# Substitutions at a nanobody interface with a stress-response A/B barrel protein

The target, a stress-response A/B barrel domain-containing protein from leotiomyceta (possibly a single domain of it), has the sequence: MSTKPIRRVTLFKIPTEEGQEQLLAKYRTLPQEALKDGAPYLLDIQAGKAFPDQRAQDFTLAVSTVFKNKEDMLFYDTECTGHAGIKKVAMAVHEGVMIVYFESIFD

The starting binder is a 117-residue nanobody: EVQLVESGGGLVQPGGSLTLSCAASGFTSVPDVMAWYRQAPGKKRELVAYIYSDGSTNYMKSVKGRFTISRDNAKNSVYLQMNSLRAEDTAVYYCAAGDASTLEKYWGQGTLVTVSS

Modelled complex:
């Protein structure tokens, strides 16, 4: 297994400001709510509204997460209650999502 | 195969009421979230209301107090009661549903609501 962190970029198409704010409100508390065995496990989390640009292809909100390994990313997707709350709001407000994850060539 | 079929659209006068229905089929379990969107001519589609499988709801500001979303999990159906209709509510209304764990979302074909005197 690689020892490099897993970096993840998530992009959402959320055309209304109201929907963007609802989802960002959930992300604001994620650092405190994302716990594995009672302890924080995300190495980094950044989230924000996209600036208007035609190259953004209607994506309006971007999230960056960093995990120690793929096991923690799987926990994030399948067991983390903080993230489950985010995904419920995201499902309601998004009209498209793109997720890519990778090991950085600089890590 | 997942299918969502809306019904109940039509022509109604300002101040009137309509009930929209959406029947979902092809899901292996109760959809986590069901929602109503609408798209007026020349505008982007916008969220109207959504409801979780536990019955909790959320409404966009423009419809809060006038519209009520509900669901029947046994029938995999979602409803939109629209009261005090206004001309600006004229749109094609779309049902959407999906599984929050995968973020996969499915859409109906839409039903037209026209609010006009």
């Amino acid at each position: 297994m690689s020892t490099k962190p897993i970096r993840r970029v998530t992009l959402f198409k959320i055309p209304t400001e109201e929907g963007q704010e609802q989802l960002l409100a959930k992300y604001r508390t994620l650092p405190q709510e994302a716990l594995k065995d009672g302890a924080p496990y995300l190495l980094d989390i950044q989230a924000g509204k996209a600036f208007p640009d035609q190259r953004a292809q209607d994506f309006t909100l971007a999230v960056s997460t960093v995990f120690k390994n793929k096991e923690d990313m799987l926990f994030y997707d399948t067991e983390c209650t903080g993230h489950a709350g985010i995904k419920k709001v995201a499902m309601a407000v998004h009209e498209g999502v793109m997720i890519v994850y990778f090991e950085s060539i600089f890590d | 195969e997942v299918q969502l079929v809306e019904s109940g659209g039509g022509l109604v006068q300002p101040g009137g009421s309509l009930t929209l229905s959406c029947a979902a089929s092809g899901f292996t379990s109760v959809p986590d979230v069901m929602a109503w969107y609408r798209q007026a001519p020349g505008k982007k589609r916008e969220l109207v209301a959504y409801i979780y499988s536990d019955g909790s709801t959320n409404y966009m500001k423009s419809v809060k107090g006038r519209f009520t979303i509900s669901r029947d999990n046994a029938k995999n159906s979602v409803y939109l009661q629209m009261n005090s209709l206004r001309a600006e509510d004229t749109a094609v209304y779309y049902c959407a549903a999906g599984d929050a764990s995968t973020l996969e979302k499915y859409w109906g074909q839409g039903t037209l609501v026209t609010v006009s005197s």

The site centres on the target's helical residues K87, K88, A90, M91 and A92, continuing through loop residue H94 to strand residues E95 and V97. The nanobody's binding loops, CDR1 to CDR3, meet the helix, while its framework residue R45 forms a salt bridge with target E95. Numbering is sequential along each chain and follows no antibody scheme.

All structures and changes in binding are computed, not measured. Each round modifies the incumbent, the best design so far, and is compared with it.

## CDR3 and the target helix

Round 1 tests A100I in CDR3, where the alanine rests against target K87 and K88. For this variant, we expect binding to be weaker than the incumbent's. The isoleucine keeps both neighbours and also reaches target M91, so the contacts alone do not explain the loss. The starting design is retained.

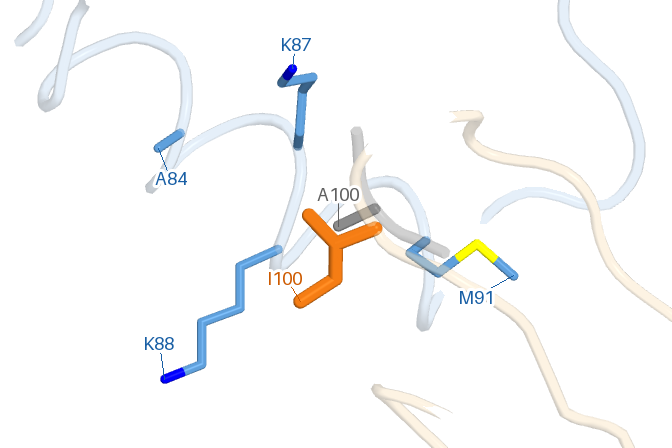
A100I beside target A84, K87, K88 and M91, with the old side chain in gray, the new one in orange and target residues in blue. Each close-up shows one of several predicted models, with close polar atoms joined by dashes; the description keeps to bonds found in a majority of the models.

Round 2 tests L103R. This CDR3 leucine lies among target K87, A90, M91 and V97, and its backbone hydrogen-bonds to H94. The predicted verdict is essentially unchanged binding, and the incumbent stays. The arginine instead touches target I99 and forms a salt bridge with D77, close to the like-charged R8. Binder Y37 and Y50 gain contacts with target V93 and Q22, respectively. These gains may roughly offset the repulsion and the lost leucine contacts.

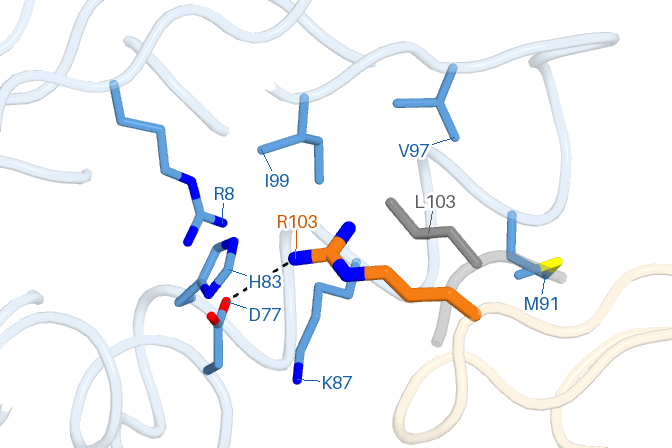
L103R among target R8, D77, H83, K87, M91, V97 and I99.

Round 3 combines N58A/L103Q/K105W. Besides that leucine, it changes CDR2 residue N58, which hydrogen-bonds to target Q22, and CDR3 residue K105, which bonds to the backbone of target M91 and H94. Predicted affinity falls sharply, and no reliable binding arrangement emerges. Lost hydrogen bonds and a more polar residue at 103 could both contribute.

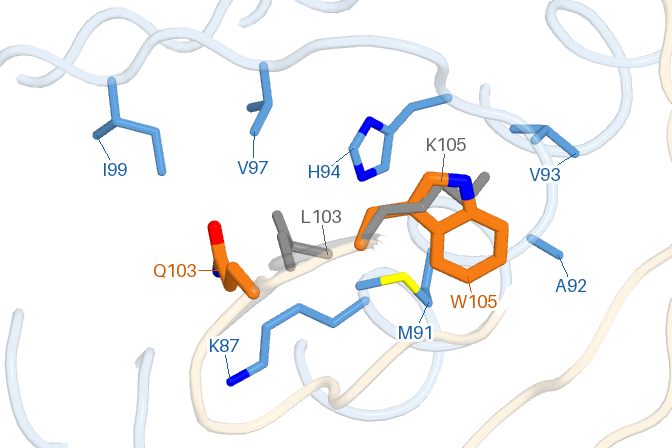
L103Q and K105W, overlaid on the earlier design's pose, near target K87, M91, H94 and V97.

Round 4 tests N58K/A100W/E104K, replacing the partner of target Q22, the alanine beside target K87 and K88, and a CDR3 glutamate that grazes target M91. We expect binding to be far weaker than the incumbent's. The complex cannot be modelled with confidence. Tryptophan may crowd the helix, but its effect is not isolated here.

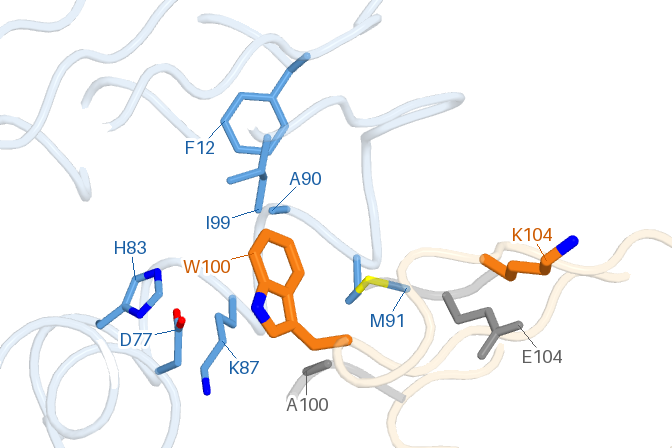
A100W and E104K with target residues including D77, K87, A90 and M91.

Round 5 makes the single substitution G98K at a CDR3 glycine in marginal contact with target M91. The computed verdict is greatly reduced binding, with no dependable placement of the nanobody. Glycine takes up little room and allows unusual backbone angles, so a long, charged side chain may obstruct the helix or distort the loop. The starting design remains the incumbent.

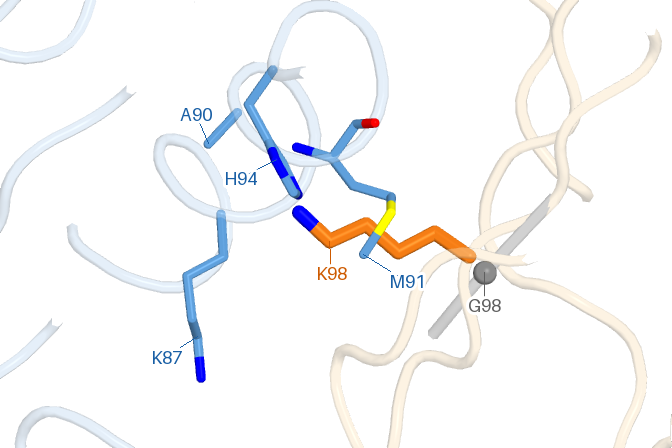
G98K, overlaid on the earlier design's pose, near target K87, A90, M91 and H94.

## The loops around target K87 and M91

Round 6 combines V33Y/N58K/A100I. Binder V33, in CDR1, touches target M91 and A92, while binder N58 bonds to target Q22 and binder A100 meets target K87 and K88. Predicted affinity increases, and the variant becomes the incumbent.

Binder Y33 and I100 now both lie against target M91, I100 also touches target K87, and K58 has no stable partner. In the framework, K44 reaches target P15 and T16, and Y37 exchanges its contact with target E95 for a hydrogen bond to the M91 backbone. Binder L47 loses target V93, and Y50 loses its bond to target Q22. Since A100I alone is unfavorable, the gain may reflect a shift in how the nanobody sits, and no single substitution can be credited.

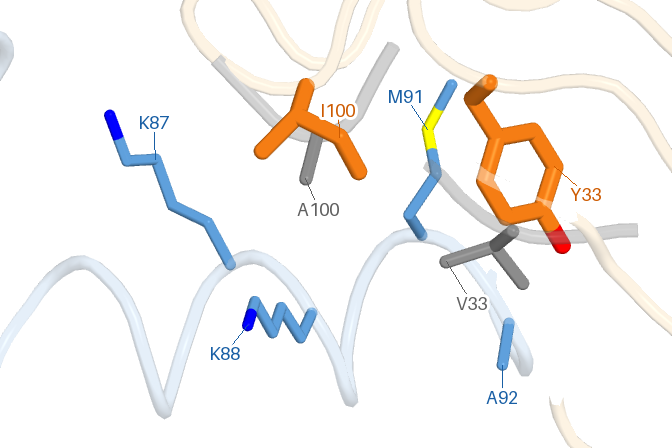
A100I and V33Y beside target K87, K88, M91 and A92.

Round 7 tests D99E at a CDR3 aspartate that only brushes target M91. We expect weaker binding than the incumbent's, so the aspartate stays. Glutamate makes similarly faint contact, and binder Y50 gains contact with target A92. Neither observation accounts for the decline.

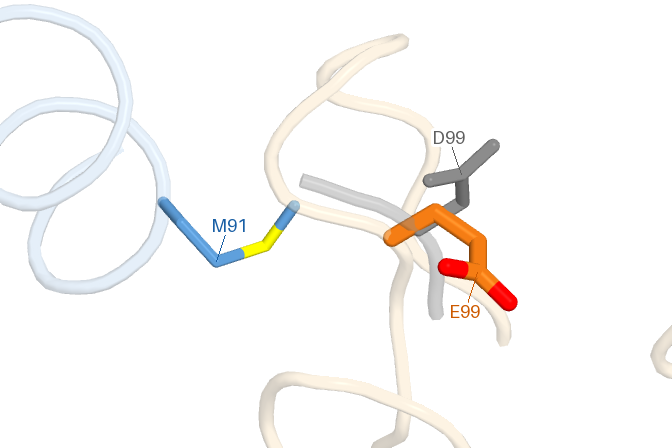
D99E beside target M91.

Round 8 tests Y33W/S101P/K105F. The tyrosine touches target M91, the CDR3 serine skims target D77 and K87, and the lysine bonds to the backbone of target M91 and H94. The predicted verdict is much poorer binding, and the binding geometry is unresolved. Phenylalanine cannot supply the lysine's side-chain hydrogen bonds, although a rigid proline or a larger ring at 33 could also be responsible.

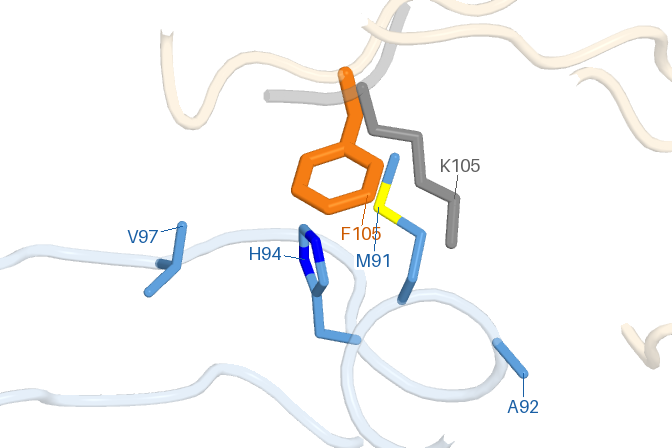
K105F, overlaid on the earlier design's pose, near target M91, A92, H94 and V97.

Round 9 tests S101G alone, removing the side chain of the serine that lightly touches target D77 and K87. Modelled affinity increases, and the substitution is carried forward. The glycine backbone hydrogen-bonds to target K87, and binder I100 gains contact with target K88. Greater backbone freedom plausibly lets CDR3 settle closer to the helix.

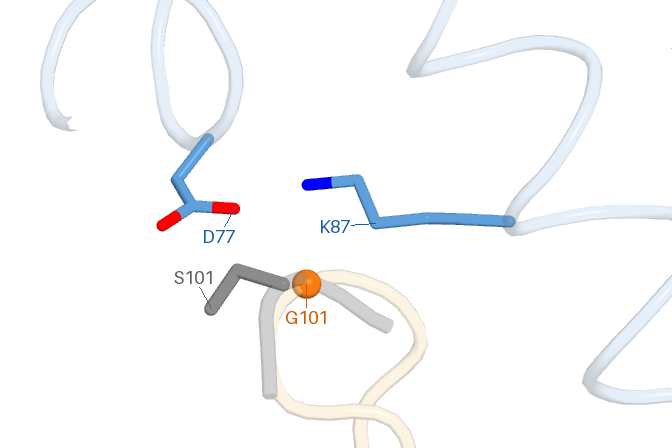
S101G beside target D77 and K87.

## CDR1, CDR2 and the surface near target A92

Round 10 combines Y50R/Y52H/L103H. The CDR2 tyrosines rest on target A92 and K88, respectively, and the leucine's neighbours now include target F12 as well as K87, A90, M91 and V97. We expect far weaker binding than the incumbent's. No trustworthy complex is obtained. More polar side chains may suit these largely nonpolar contacts poorly, and arginine adds positive charge near a lysine-bearing helix.

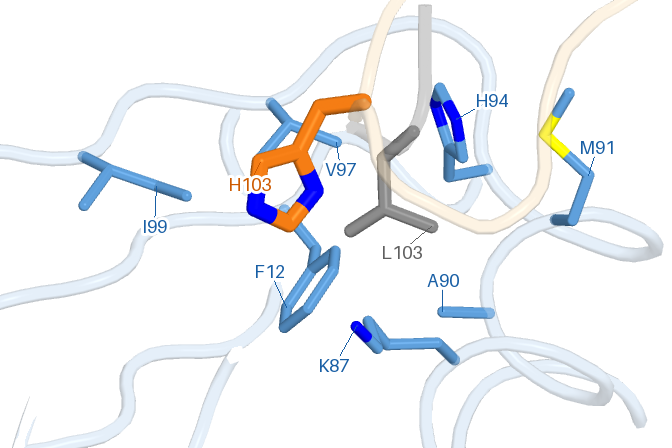
L103H, overlaid on the earlier design's pose, among target F12, K87, A90, M91, H94, V97 and I99.

Round 11 tests Y33F, removing the hydroxyl from a ring that touches target M91 and A92 in this incumbent. The computed verdict is about the same binding, and tyrosine is kept. Phenylalanine preserves these contacts, suggesting that the ring matters more than its hydroxyl.

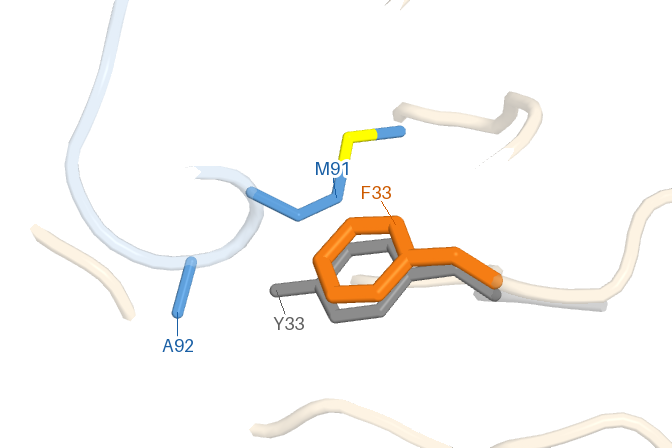
Y33F beside target M91 and A92.

Round 12 tests S29D/Y50D/E104K. The CDR1 serine has no persistent target contact, the tyrosine lies against target A92, and the glutamate grazes target M91. Predicted affinity increases, making this variant the incumbent.

Binder D29 remains without a steady partner, D50 and K104 only brush target A92 and M91, respectively, and Y37 loses its bond to the target M91 backbone. These contacts do not explain the gain. Longer-range attraction between the new aspartates and the target's helical lysines is possible, but the substitutions are not tested separately.

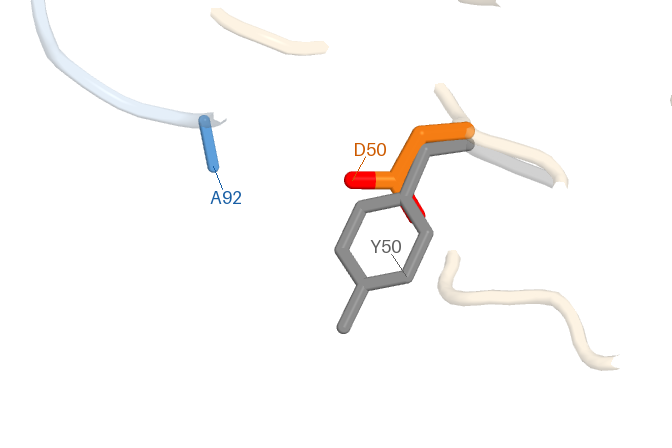
Y50D beside target A92.

## The CDR1 and CDR3 flanks of the helix

Round 13 combines Y33V/Y52N/G98F. The tyrosines contact target M91 and K88, respectively, and the glycine sits just within reach of M91. We expect binding to be much weaker than the incumbent's. The nanobody's position becomes uncertain. Poor tolerance of bulk at 98 would agree with round 5, though removing the aromatic rings may also matter.

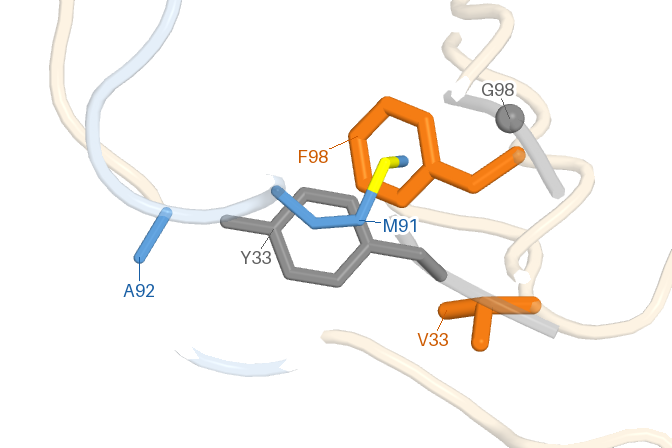
Y33V and G98F near target M91 and A92.

Round 14 tests Y33L/G101F/L103T, changing the ring against target M91, the glycine bonded to target K87, and the leucine nestled among target F12, A90, M91 and V97. The predicted verdict is severely reduced binding, without a well-defined complex. Threonine may fill the leucine's niche poorly, and phenylalanine may prevent the loop's close approach, but neither effect is isolated.

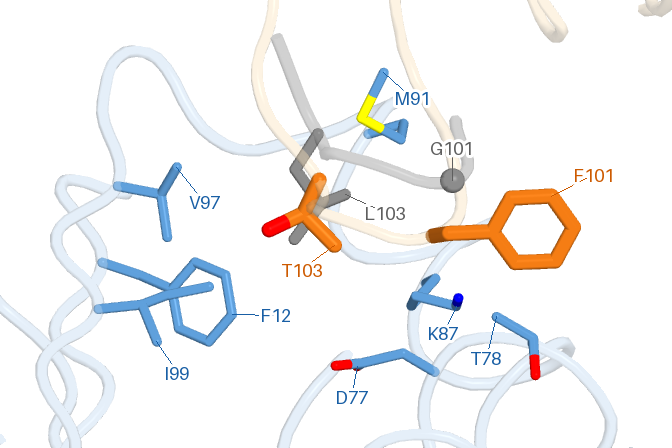
L103T and G101F with target residues including F12, D77, K87, M91 and V97.

Round 15 tests I100W, where the isoleucine lies against target K87 and M91. Computed affinity drops steeply. Tryptophan retains these contacts and adds target K88, but binder G101 loses its hydrogen bond to target K87, and binder L103 loses contact with target A90 and M91. The large ring appears to gain its own contacts by displacing the rest of the loop.

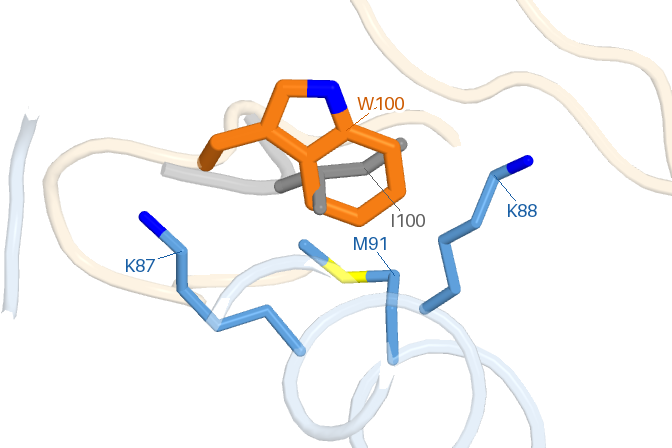
I100W beside target K87, K88 and M91.

Round 16 combines Y33F/G101A/K104V. The tyrosine touches target M91, the glycine bonds to target K87, and the lysine lies at the fringe of M91. We expect far weaker binding than the incumbent's, and the new contacts cannot be assigned reliably. Because Y33F is roughly neutral in an earlier background, the CDR3 substitutions are the likelier cause. Even alanine may restrict the backbone at 101, although K104V cannot be excluded.

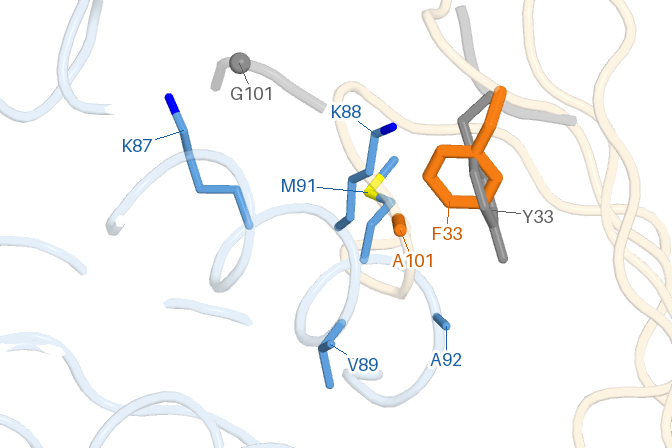
Y33F and G101A, overlaid on the earlier design's pose, near target K87, K88, V89, M91 and A92.

Round 17 tests Y33L/D50N/K105L. The tyrosine meets target M91, the aspartate skims target A92, and the lysine lies along target M91 and H94, bonding to their backbone. The modelled verdict is greatly reduced binding, with no convincing bound arrangement. Leucine cannot reproduce the lysine's hydrogen bonds, which may contribute alongside the loss of the ring at 33 and the charge at 50.

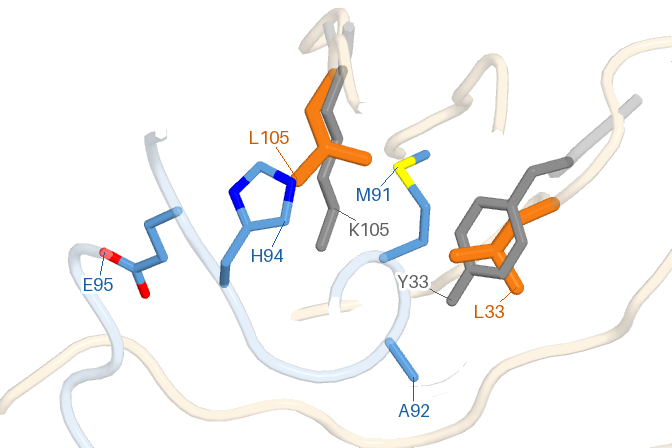
K105L and Y33L near target M91, A92, H94 and E95.

## The interface as a whole

The best design is the round 12 variant, which carries S29D/V33Y/Y50D/N58K/A100I/S101G/E104K. It is predicted to bind far better than the starting nanobody, and its interface is modelled with confidence.

Its sequence is: EVQLVESGGGLVQPGGSLTLSCAASGFTDVPDYMAWYRQAPGKKRELVADIYSDGSTKYMKSVKGRFTISRDNAKNSVYLQMNSLRAEDTAVYYCAAGDIGTLKKYWGQGTLVTVSS

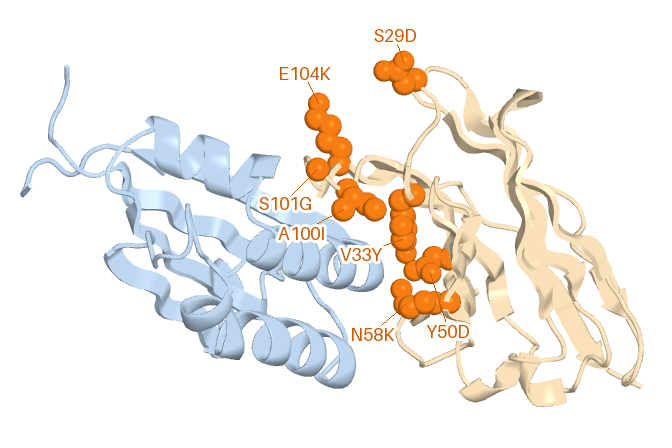
The final complex, with the target in pale blue, the binder in pale orange and side chains that differ from the start as orange spheres.

The predictions favor a binder that surrounds target M91 and hydrogen-bonds to the nearby backbone. In the best design, this means an aromatic ring at binder position 33, where tyrosine and phenylalanine fare alike, and isoleucine at 100, which is favored only in combination. Glycine at 101 appears to let the backbone reach target K87. Leucine at 103 covers the nonpolar patch of target F12, A90, M91 and V97, although arginine fares comparably in the starting background through different contacts. Lysine at 105 supplies hydrogen bonds to the backbone of target M91 and H94.

Around this core, the favored design keeps Y52 against target K88, Y37 bonded to the target A92 backbone, R45 and W107 at target E95, and K44 beside target P15 and T16.

The predictions argue against bulky side chains at binder position 98, glutamate at 99 and tryptophan at 100. They also disfavor every combination tested that replaces binder Y52, G101 or K105, though those losses cannot be assigned to individual substitutions. Overall, they favor preserving the close fit of CDR3 along the helix over adding contacts through a larger side chain.